Designing a minibinder against pufferfish GADD45 beta b

A histidine stands out on this site, set among hydrophobic helical residues with an aspartate toward each end. The target is growth arrest and DNA-damage-inducible beta b from Takifugu, and the binder was a 71-residue helical miniprotein. All structures and outcomes here were predicted by a model, without experimental checks.

Target: LDLFLDQVDYFVDLTMTLEDLIGTGNRDKRLDPVSQALEELLVAAQRQDCLTLGVYESAKLMNVDPDSVVLCVLATDEEDEDDIALQIHFTLLQAFCCDNDVNILRLSGMRRLTQLLEDDAGVGTEPRDLHCILVTNPPVQPLQCQALQHVSSFCQESRGQNQWVPCLELQDR

Starting binder, the first baseline: GDDDDEALRRIRREIKALFRIYLRIMEDNGDDDEDYEEALEEVLEEFEEAAEELMRIKTERMRRRRRRRRR

The two are predicted to dock like this:
Amino acid sequence: LDLFLDQVDYFVDLTMTLEDLIGTGNRDKRLDPVSQALEELLVAAQRQDCLTLGVYESAKLMNVDPDSVVLCVLATDEEDEDDIALQIHFTLLQAFCCDNDVNILRLSGMRRLTQLLEDDAGVGTEPRDLHCILVTNPPVQPLQCQALQHVSSFCQESRGQNQWVPCLELQDR
Amino acid sequence: GDDDDEALRRIRREIKALFRIYLRIMEDNGDDDEDYEEALEEVLEEFEEAAEELMRIKTERMRRRRRRRRR
Repeated sequence: LDLFLDQVDYFVDLTMTLEDLIGTGNRDKRLDPVSQALEELLVAAQRQDCLTLGVYESAKLMNVDPDSVVLCVLATDEEDEDDIALQIHFTLLQAFCCDNDVNILRLSGMRRLTQLLEDDAGVGTEPRDLHCILVTNPPVQPLQCQALQHVSSFCQESRGQNQWVPCLELQDR
Repeated sequence: GDDDDEALRRIRREIKALFRIYLRIMEDNGDDDEDYEEALEEVLEEFEEAAEELMRIKTERMRRRRRRRRR
């Protein structure tokens, strides 16, 4: 009986740390620079008015002018897993991006994402739909951000490994 | 070959048509409407079949390109 309780405590401790170890100990550290580049890209794009936010607004832009889109970001948390309509939206957006050769990735870390794109802290803004974010490159004033090349190369390299929609995680800071 | 190219063009046209239907479902939106989610599921089913076939063709073309570049 005492041995059984010791085994249960050991397994609980192992399982709780396993998720953390996957996130910290066994992480592919090559992804840290890509996640940092993605953060830089999103901040620069927002500053330069090169972001489109929201599932509907993003689908609208992709239907009209998919060539202007240089990156599509699909962001979720665990609580979104039960949202069937959102999963349908994501599947359709993923397939459309892959058909039009638009770079696309999935992103976790919605708390960091919200903080990162915070423009005016608490100034009367309505909630924004951050589940789909498009980064655009207008022909008149193209987006100026060196991090775009890093993120784009990551997406293309992942595609060559048959990972058409790679996953990144934004880390809390 | 040539048969793959024609299949790819046909699938791309189908995907574009389905995406326009998807957009109309959202524009006509009744987010509170049971018919809205049902319409999304119907278009998704057709979209998934086309997208899976497209992805299969694109992946095979990438593998052929890599083999040729290695000599």

The first variant was Y22F/L54K/T59I. Binder Tyr22 had hydrogen-bonded to target His89 and touched Leu92, Leu54 had met Asp99, and Thr59 had grazed Asn162 and Trp164. What the trio did, basically, was boost predicted binding, and it became the baseline. Phe22 kept both neighbors without the hydrogen bond, Ile59 reached target Phe4, and Lys54 took over binder Arg12's salt bridge to Asp99. Lysine suits an acidic partner, though no replacement was isolated.

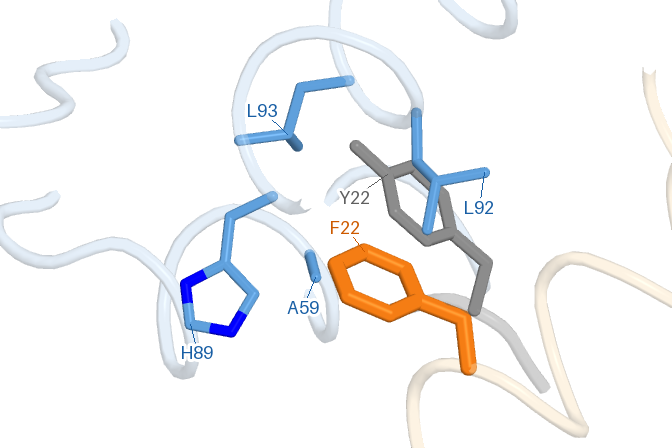
Y22F by target His89 and Leu92, with the old binder laid onto the new pose (old side chain gray, new orange, target blue). Each close-up shows one of several predicted models, with close polar atoms joined by dashes; a bond that most other predictions lack is treated as absent in the text.

In E52A/M62R, binder Glu52 had skimmed target Phe11, while Met62 had rested on Leu3 and Phe4. Predicted affinity stayed about level, and the baseline stood. Ala52 had no steady partner and Arg62 formed a salt bridge with target Asp2, perhaps offsetting lost hydrophobic contact.

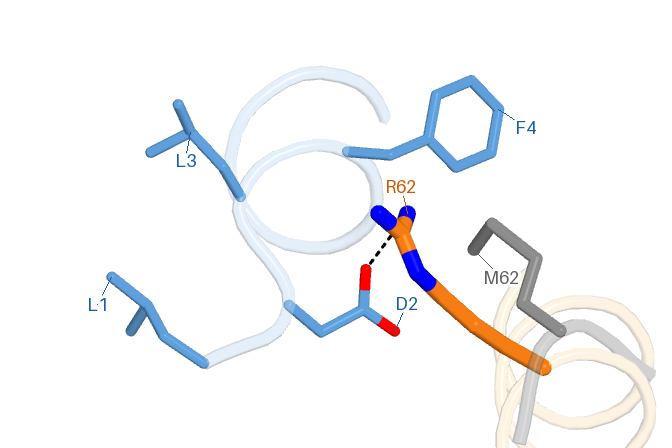
M62R near target Asp2, Leu3 and Phe4.

E27I/E52V/K58M changed binder Glu27, hydrogen-bonded to target Tyr56, plus Glu52 and Lys58, which brushed Phe11 and Gln7. The model expected binding to fall sharply and could not place the binder reliably. Trading charged residues for greasy ones may have suited these margins poorly.

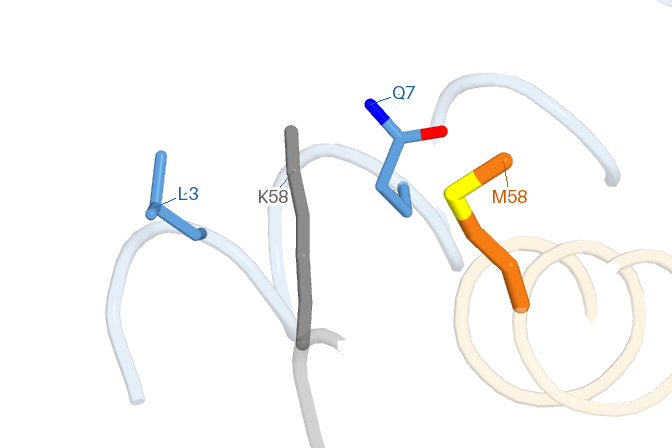
K58M near target Leu3 and Gln7, laid onto the earlier pose.

R20G/M62R paired the replacement of binder Met62, on target Leu3 and Phe4, with that of Arg20, barely reaching Asn63. It was predicted to enhance affinity and was carried forward. Arg62 now met Leu3 and Gln7, and binder Lys16 gained hydrogen bonding to Asn63. Removing Arg20's bulk may have helped, since M62R's earlier pairing brought no gain.

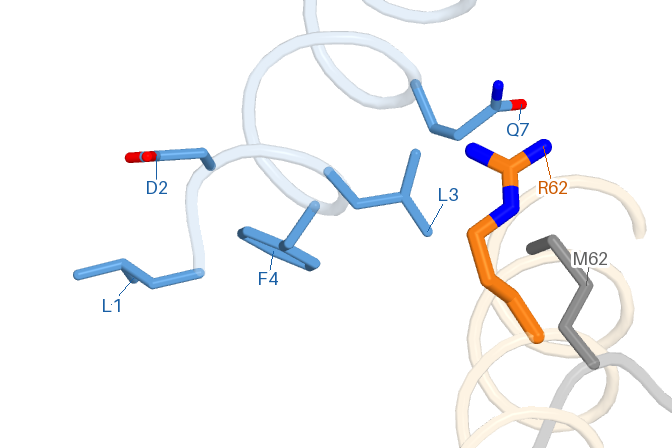
M62R beside target Leu3, Phe4 and Gln7.

F22M/R62L replaced binder Phe22, against target His89 and Leu92, and Arg62, against Leu3 and Gln7. This variant was a weaker binder than the baseline in the model. Met22 kept the same partners and Leu62 shifted to target Phe4. A rigid ring may fit beside His89 better than a flexible chain.

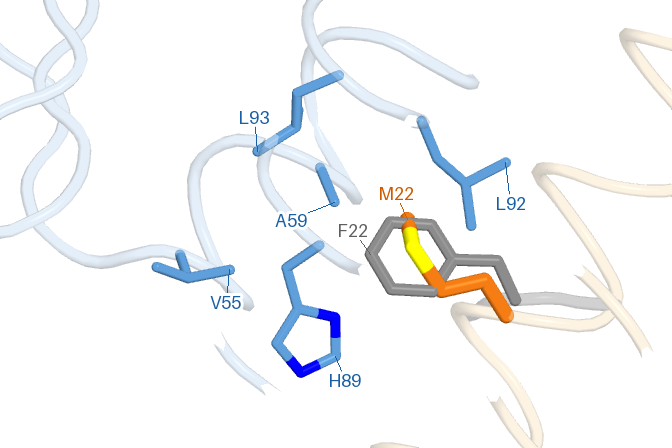
F22M next to target His89 and Leu92.

I15V/F19L shrank binder Ile15, lightly touching target Phe96 and Asp99, and Phe19, nestled among Ala59, Met62, Asn63, Leu93 and Phe96. Together they left predicted affinity badly compromised. No trustworthy pose emerged, plausibly because leucine underfilled that hydrophobic hollow.

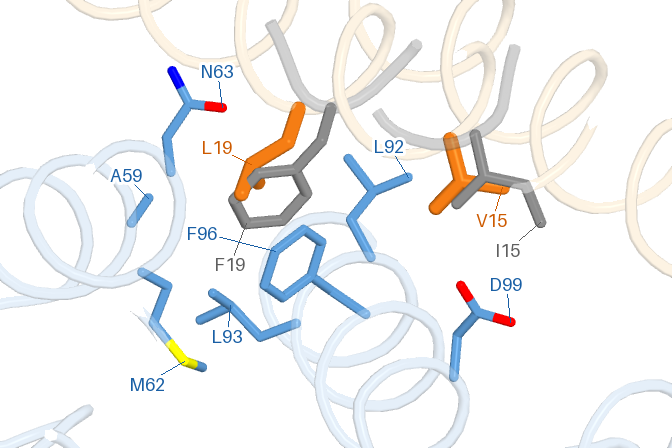
F19L and I15V with target Ala59, Met62, Leu93, Phe96 and Asp99.

L23F/Y36R/K54Y altered binder Leu23, which lay on target Tyr56, Ala59, Lys60 and Asn63, along with Tyr36, hydrogen-bonded to His89, and Lys54, paired with Asp99. The changes cut predicted binding drastically, leaving the placement uncertain. Crowding at 23 or the loss of either polar partner could have been responsible.

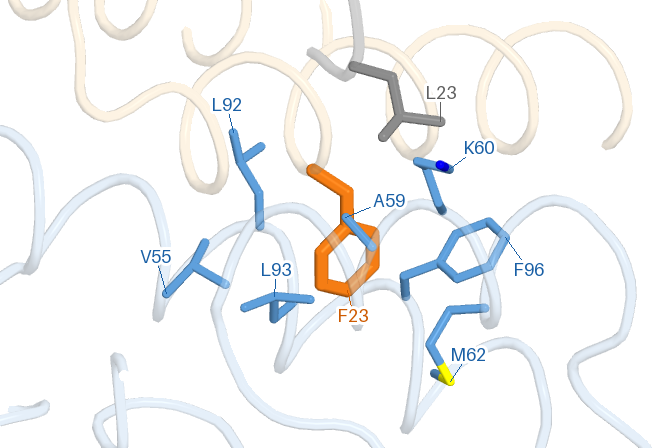
L23F near target Ala59, Lys60 and Met62, laid onto the earlier pose.

F19Q/F22W/E37K changed binder Phe19 in its hollow, Phe22 beside target His89, and Glu37, which skirted Ile84, Ala85 and Ile88. Predicted affinity was greatly diminished. Trp22 reached further, to target Ala59, Leu93 and Phe96, but Gln19 kept only Asn63 and Phe96, and Lys37 held nothing steadily. A polar amide probably substituted poorly for the enclosed ring.

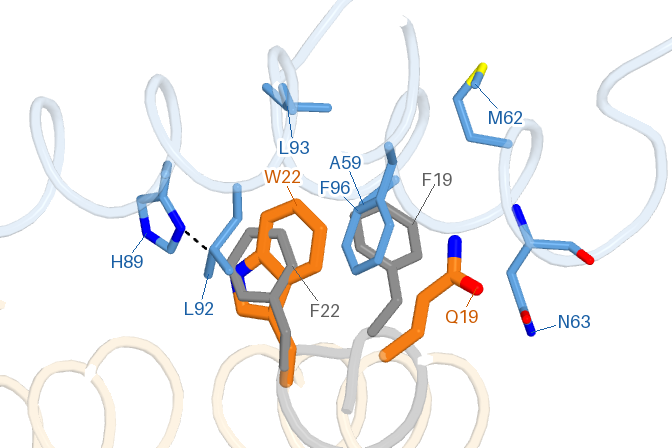
F22W and F19Q among target Asn63, His89, Leu93 and Phe96.

In V43Y/R62Q, binder Val43 had touched target Leu92, and Arg62 had touched Leu3 and Gln7. The model expected binding to drop steeply and offered no dependable arrangement. Tyrosine may have been too large for valine's space.

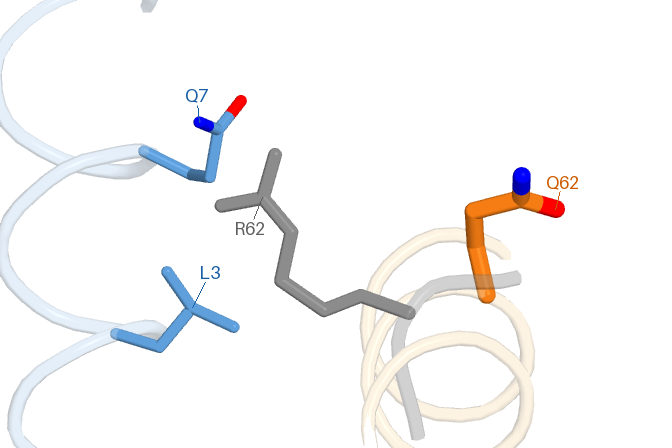
R62Q near target Leu3 and Gln7, laid onto the earlier pose.

L23M/A51G/E52D replaced binder Leu23, spanning target Tyr56 to Asn63, plus Ala51, grazing Phe11 and Leu14, and Glu52, grazing Thr15. It was predicted to reduce affinity. Met23 lost Tyr56, the other two had no steady contacts, and binder Lys16 lost hydrogen bonding to Asn63. Glycine and aspartate may also have loosened the second helix.

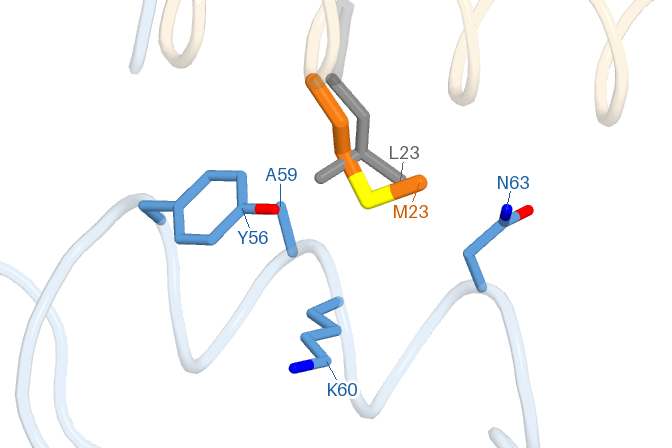
L23M by target Tyr56, Ala59, Lys60 and Asn63.

L40V/L44F changed binder Leu40, against target Ala85, Ile88 and His89, and Leu44, against Ile88 and Thr91. The variant came out a far weaker predicted binder, with no credible pose. Shortening one leucine and enlarging the other possibly spoiled the fit around Ile88.

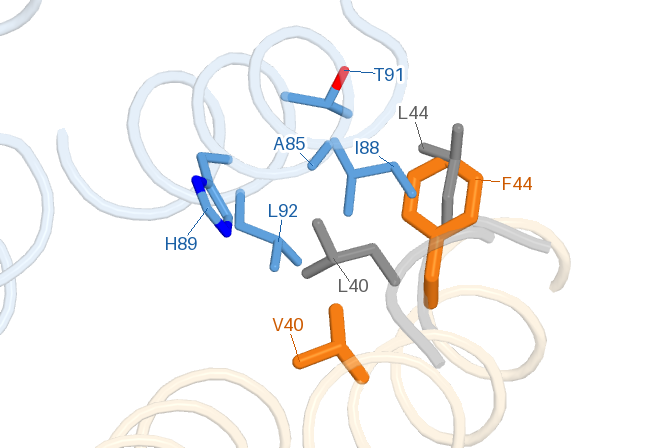
L44F and L40V around target Ile88, His89 and Thr91.

In G20S/L44Y, binder Gly20 had just reached target Asn63, and Leu44 had sat on Ile88 and Thr91. Modelled affinity was severely compromised. Both new residues kept the old partners, so the contacts did not explain it, although an aromatic at 44 had again accompanied a large loss.

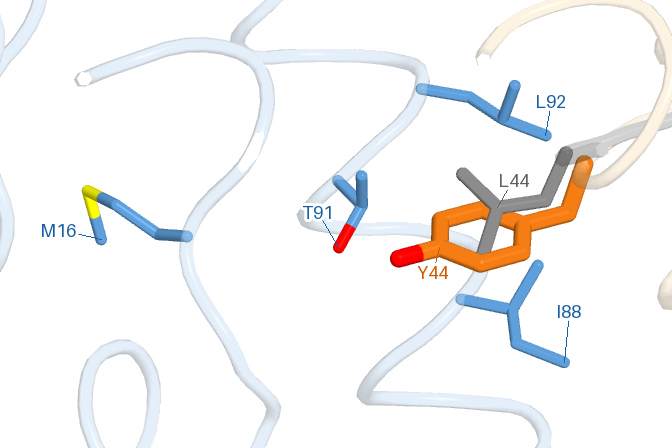
L44Y against target Ile88 and Thr91.

L23M/K58E combined the replacement of binder Leu23, on the target's Tyr56 helix, with a charge reversal at Lys58, which brushed Gln7. The pair lowered predicted binding heavily. Met23 again lost Tyr56, and Glu58 had no steady contact. Since the earlier L23M variant suffered less, the added negative charge near an acidic target segment was a suspect.

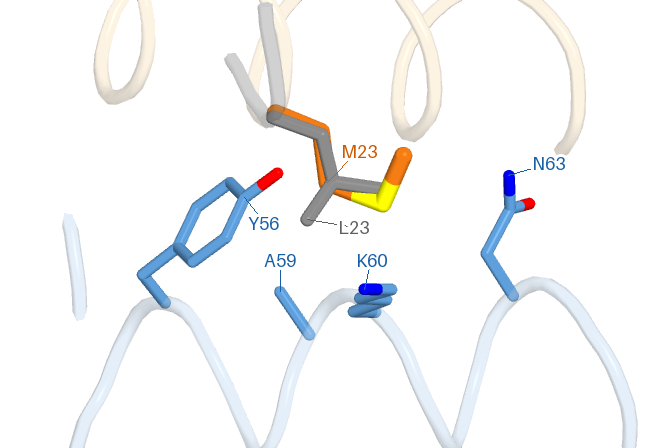
L23M alongside target Tyr56, Ala59 and Lys60.

In L23V/E37L, binder Leu23 had covered target Tyr56, Ala59, Lys60 and Asn63, while Glu37 had only skirted Ile84, Ala85 and Ile88. Predicted affinity improved, making this the baseline. Leu37 settled onto Ile84 and Ala85, and binder Phe22 reached Ala59. Val23 gave up Tyr56, so that loss alone probably had not sunk the methionine variants. Covering nonpolar surface with leucine plausibly helped, though neither replacement was tested alone.

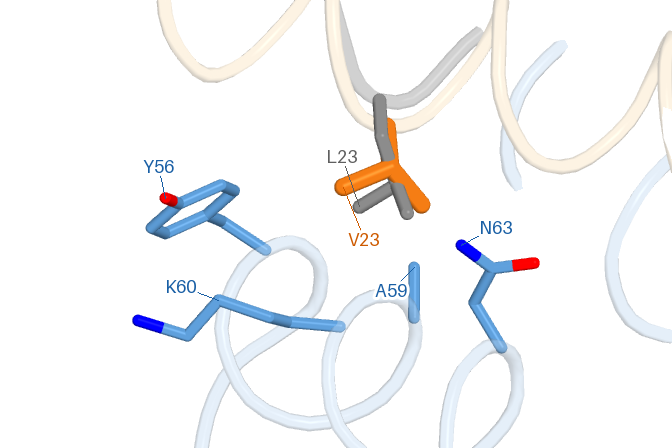
L23V facing target Tyr56, Ala59, Lys60 and Asn63.

K16R/L44D replaced binder Lys16, which hydrogen-bonded to target Asn63 and touched Phe96, and Leu44, on Ile88 and Thr91. The model expected binding to fall. Arg16 traded Asn63 for target Asn100, and Asp44 kept only Ile88, likely an awkward neighbor for a charge.

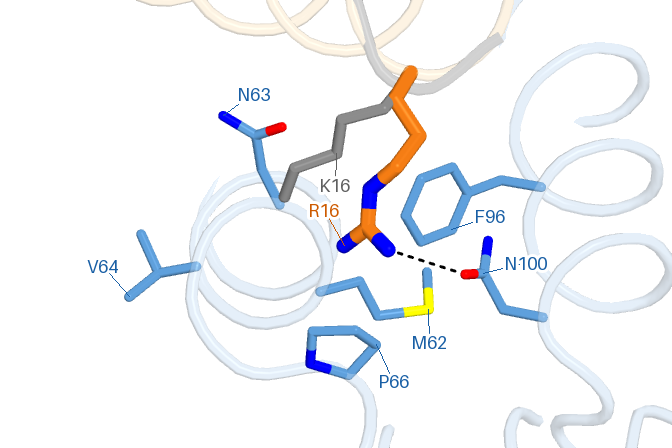
K16R near target Asn63, Phe96 and Asn100.

V23I/L40F enlarged binder Val23, on target Ala59, Lys60 and Asn63, and Leu40, on Ala85, Ile88 and His89. It was predicted to reduce affinity greatly, and the pose became unreliable. Since position 23 had previously accommodated leucine, crowding by Phe40 seemed the likelier cause.

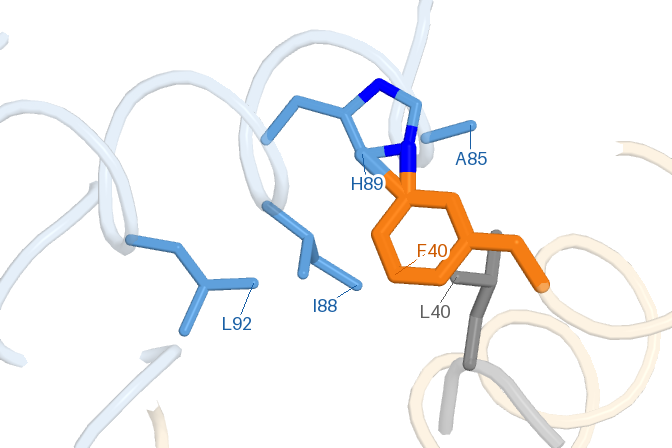
L40F by target Ala85, Ile88 and His89.

The best design carried R20G/Y22F/L23V/E37L/L54K/T59I/M62R. It was predicted to bind far better than the start, with a confidently modelled interface.

Final binder: GDDDDEALRRIRREIKALFGIFVRIMEDNGDDDEDYLEALEEVLEEFEEAAEEKMRIKIERRRRRRRRRRR

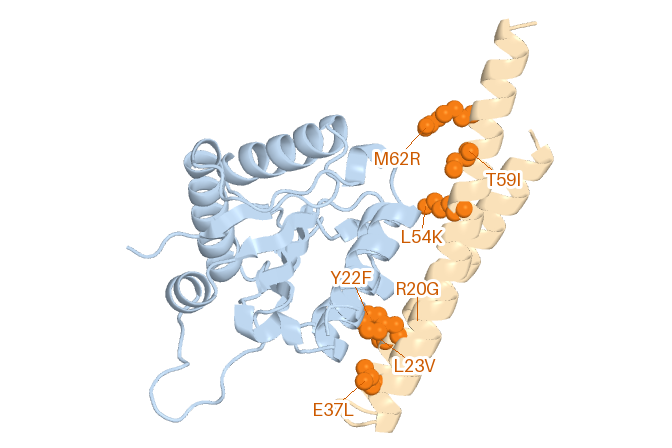
The final complex, target pale blue and binder pale orange, with side chains that differ from the start as orange spheres.

For this target, the predictions favored a closely fitted hydrophobic core: binder Phe19 in the hollow by target Leu93 and Phe96, Phe22 against His89 and Leu92, and a compact Val23 over Ala59. Along the binder's second helix, they favored leucines at 37, 40 and 44 over target Ile84 to Thr91, with Val43 and Phe47 on Leu92. Around that core, the best design paired binder Lys16 with target Asn63, Tyr36 with His89, and Lys54 with Asp99.

The predictions disfavored variants with smaller or polar residues at binder position 19, aromatics at 23, 40, 43 or 44, methionine at 22 or 23, aspartate at 44, or loss of Lys58. Because replacements always came in groups, each of these preferences remained an inference.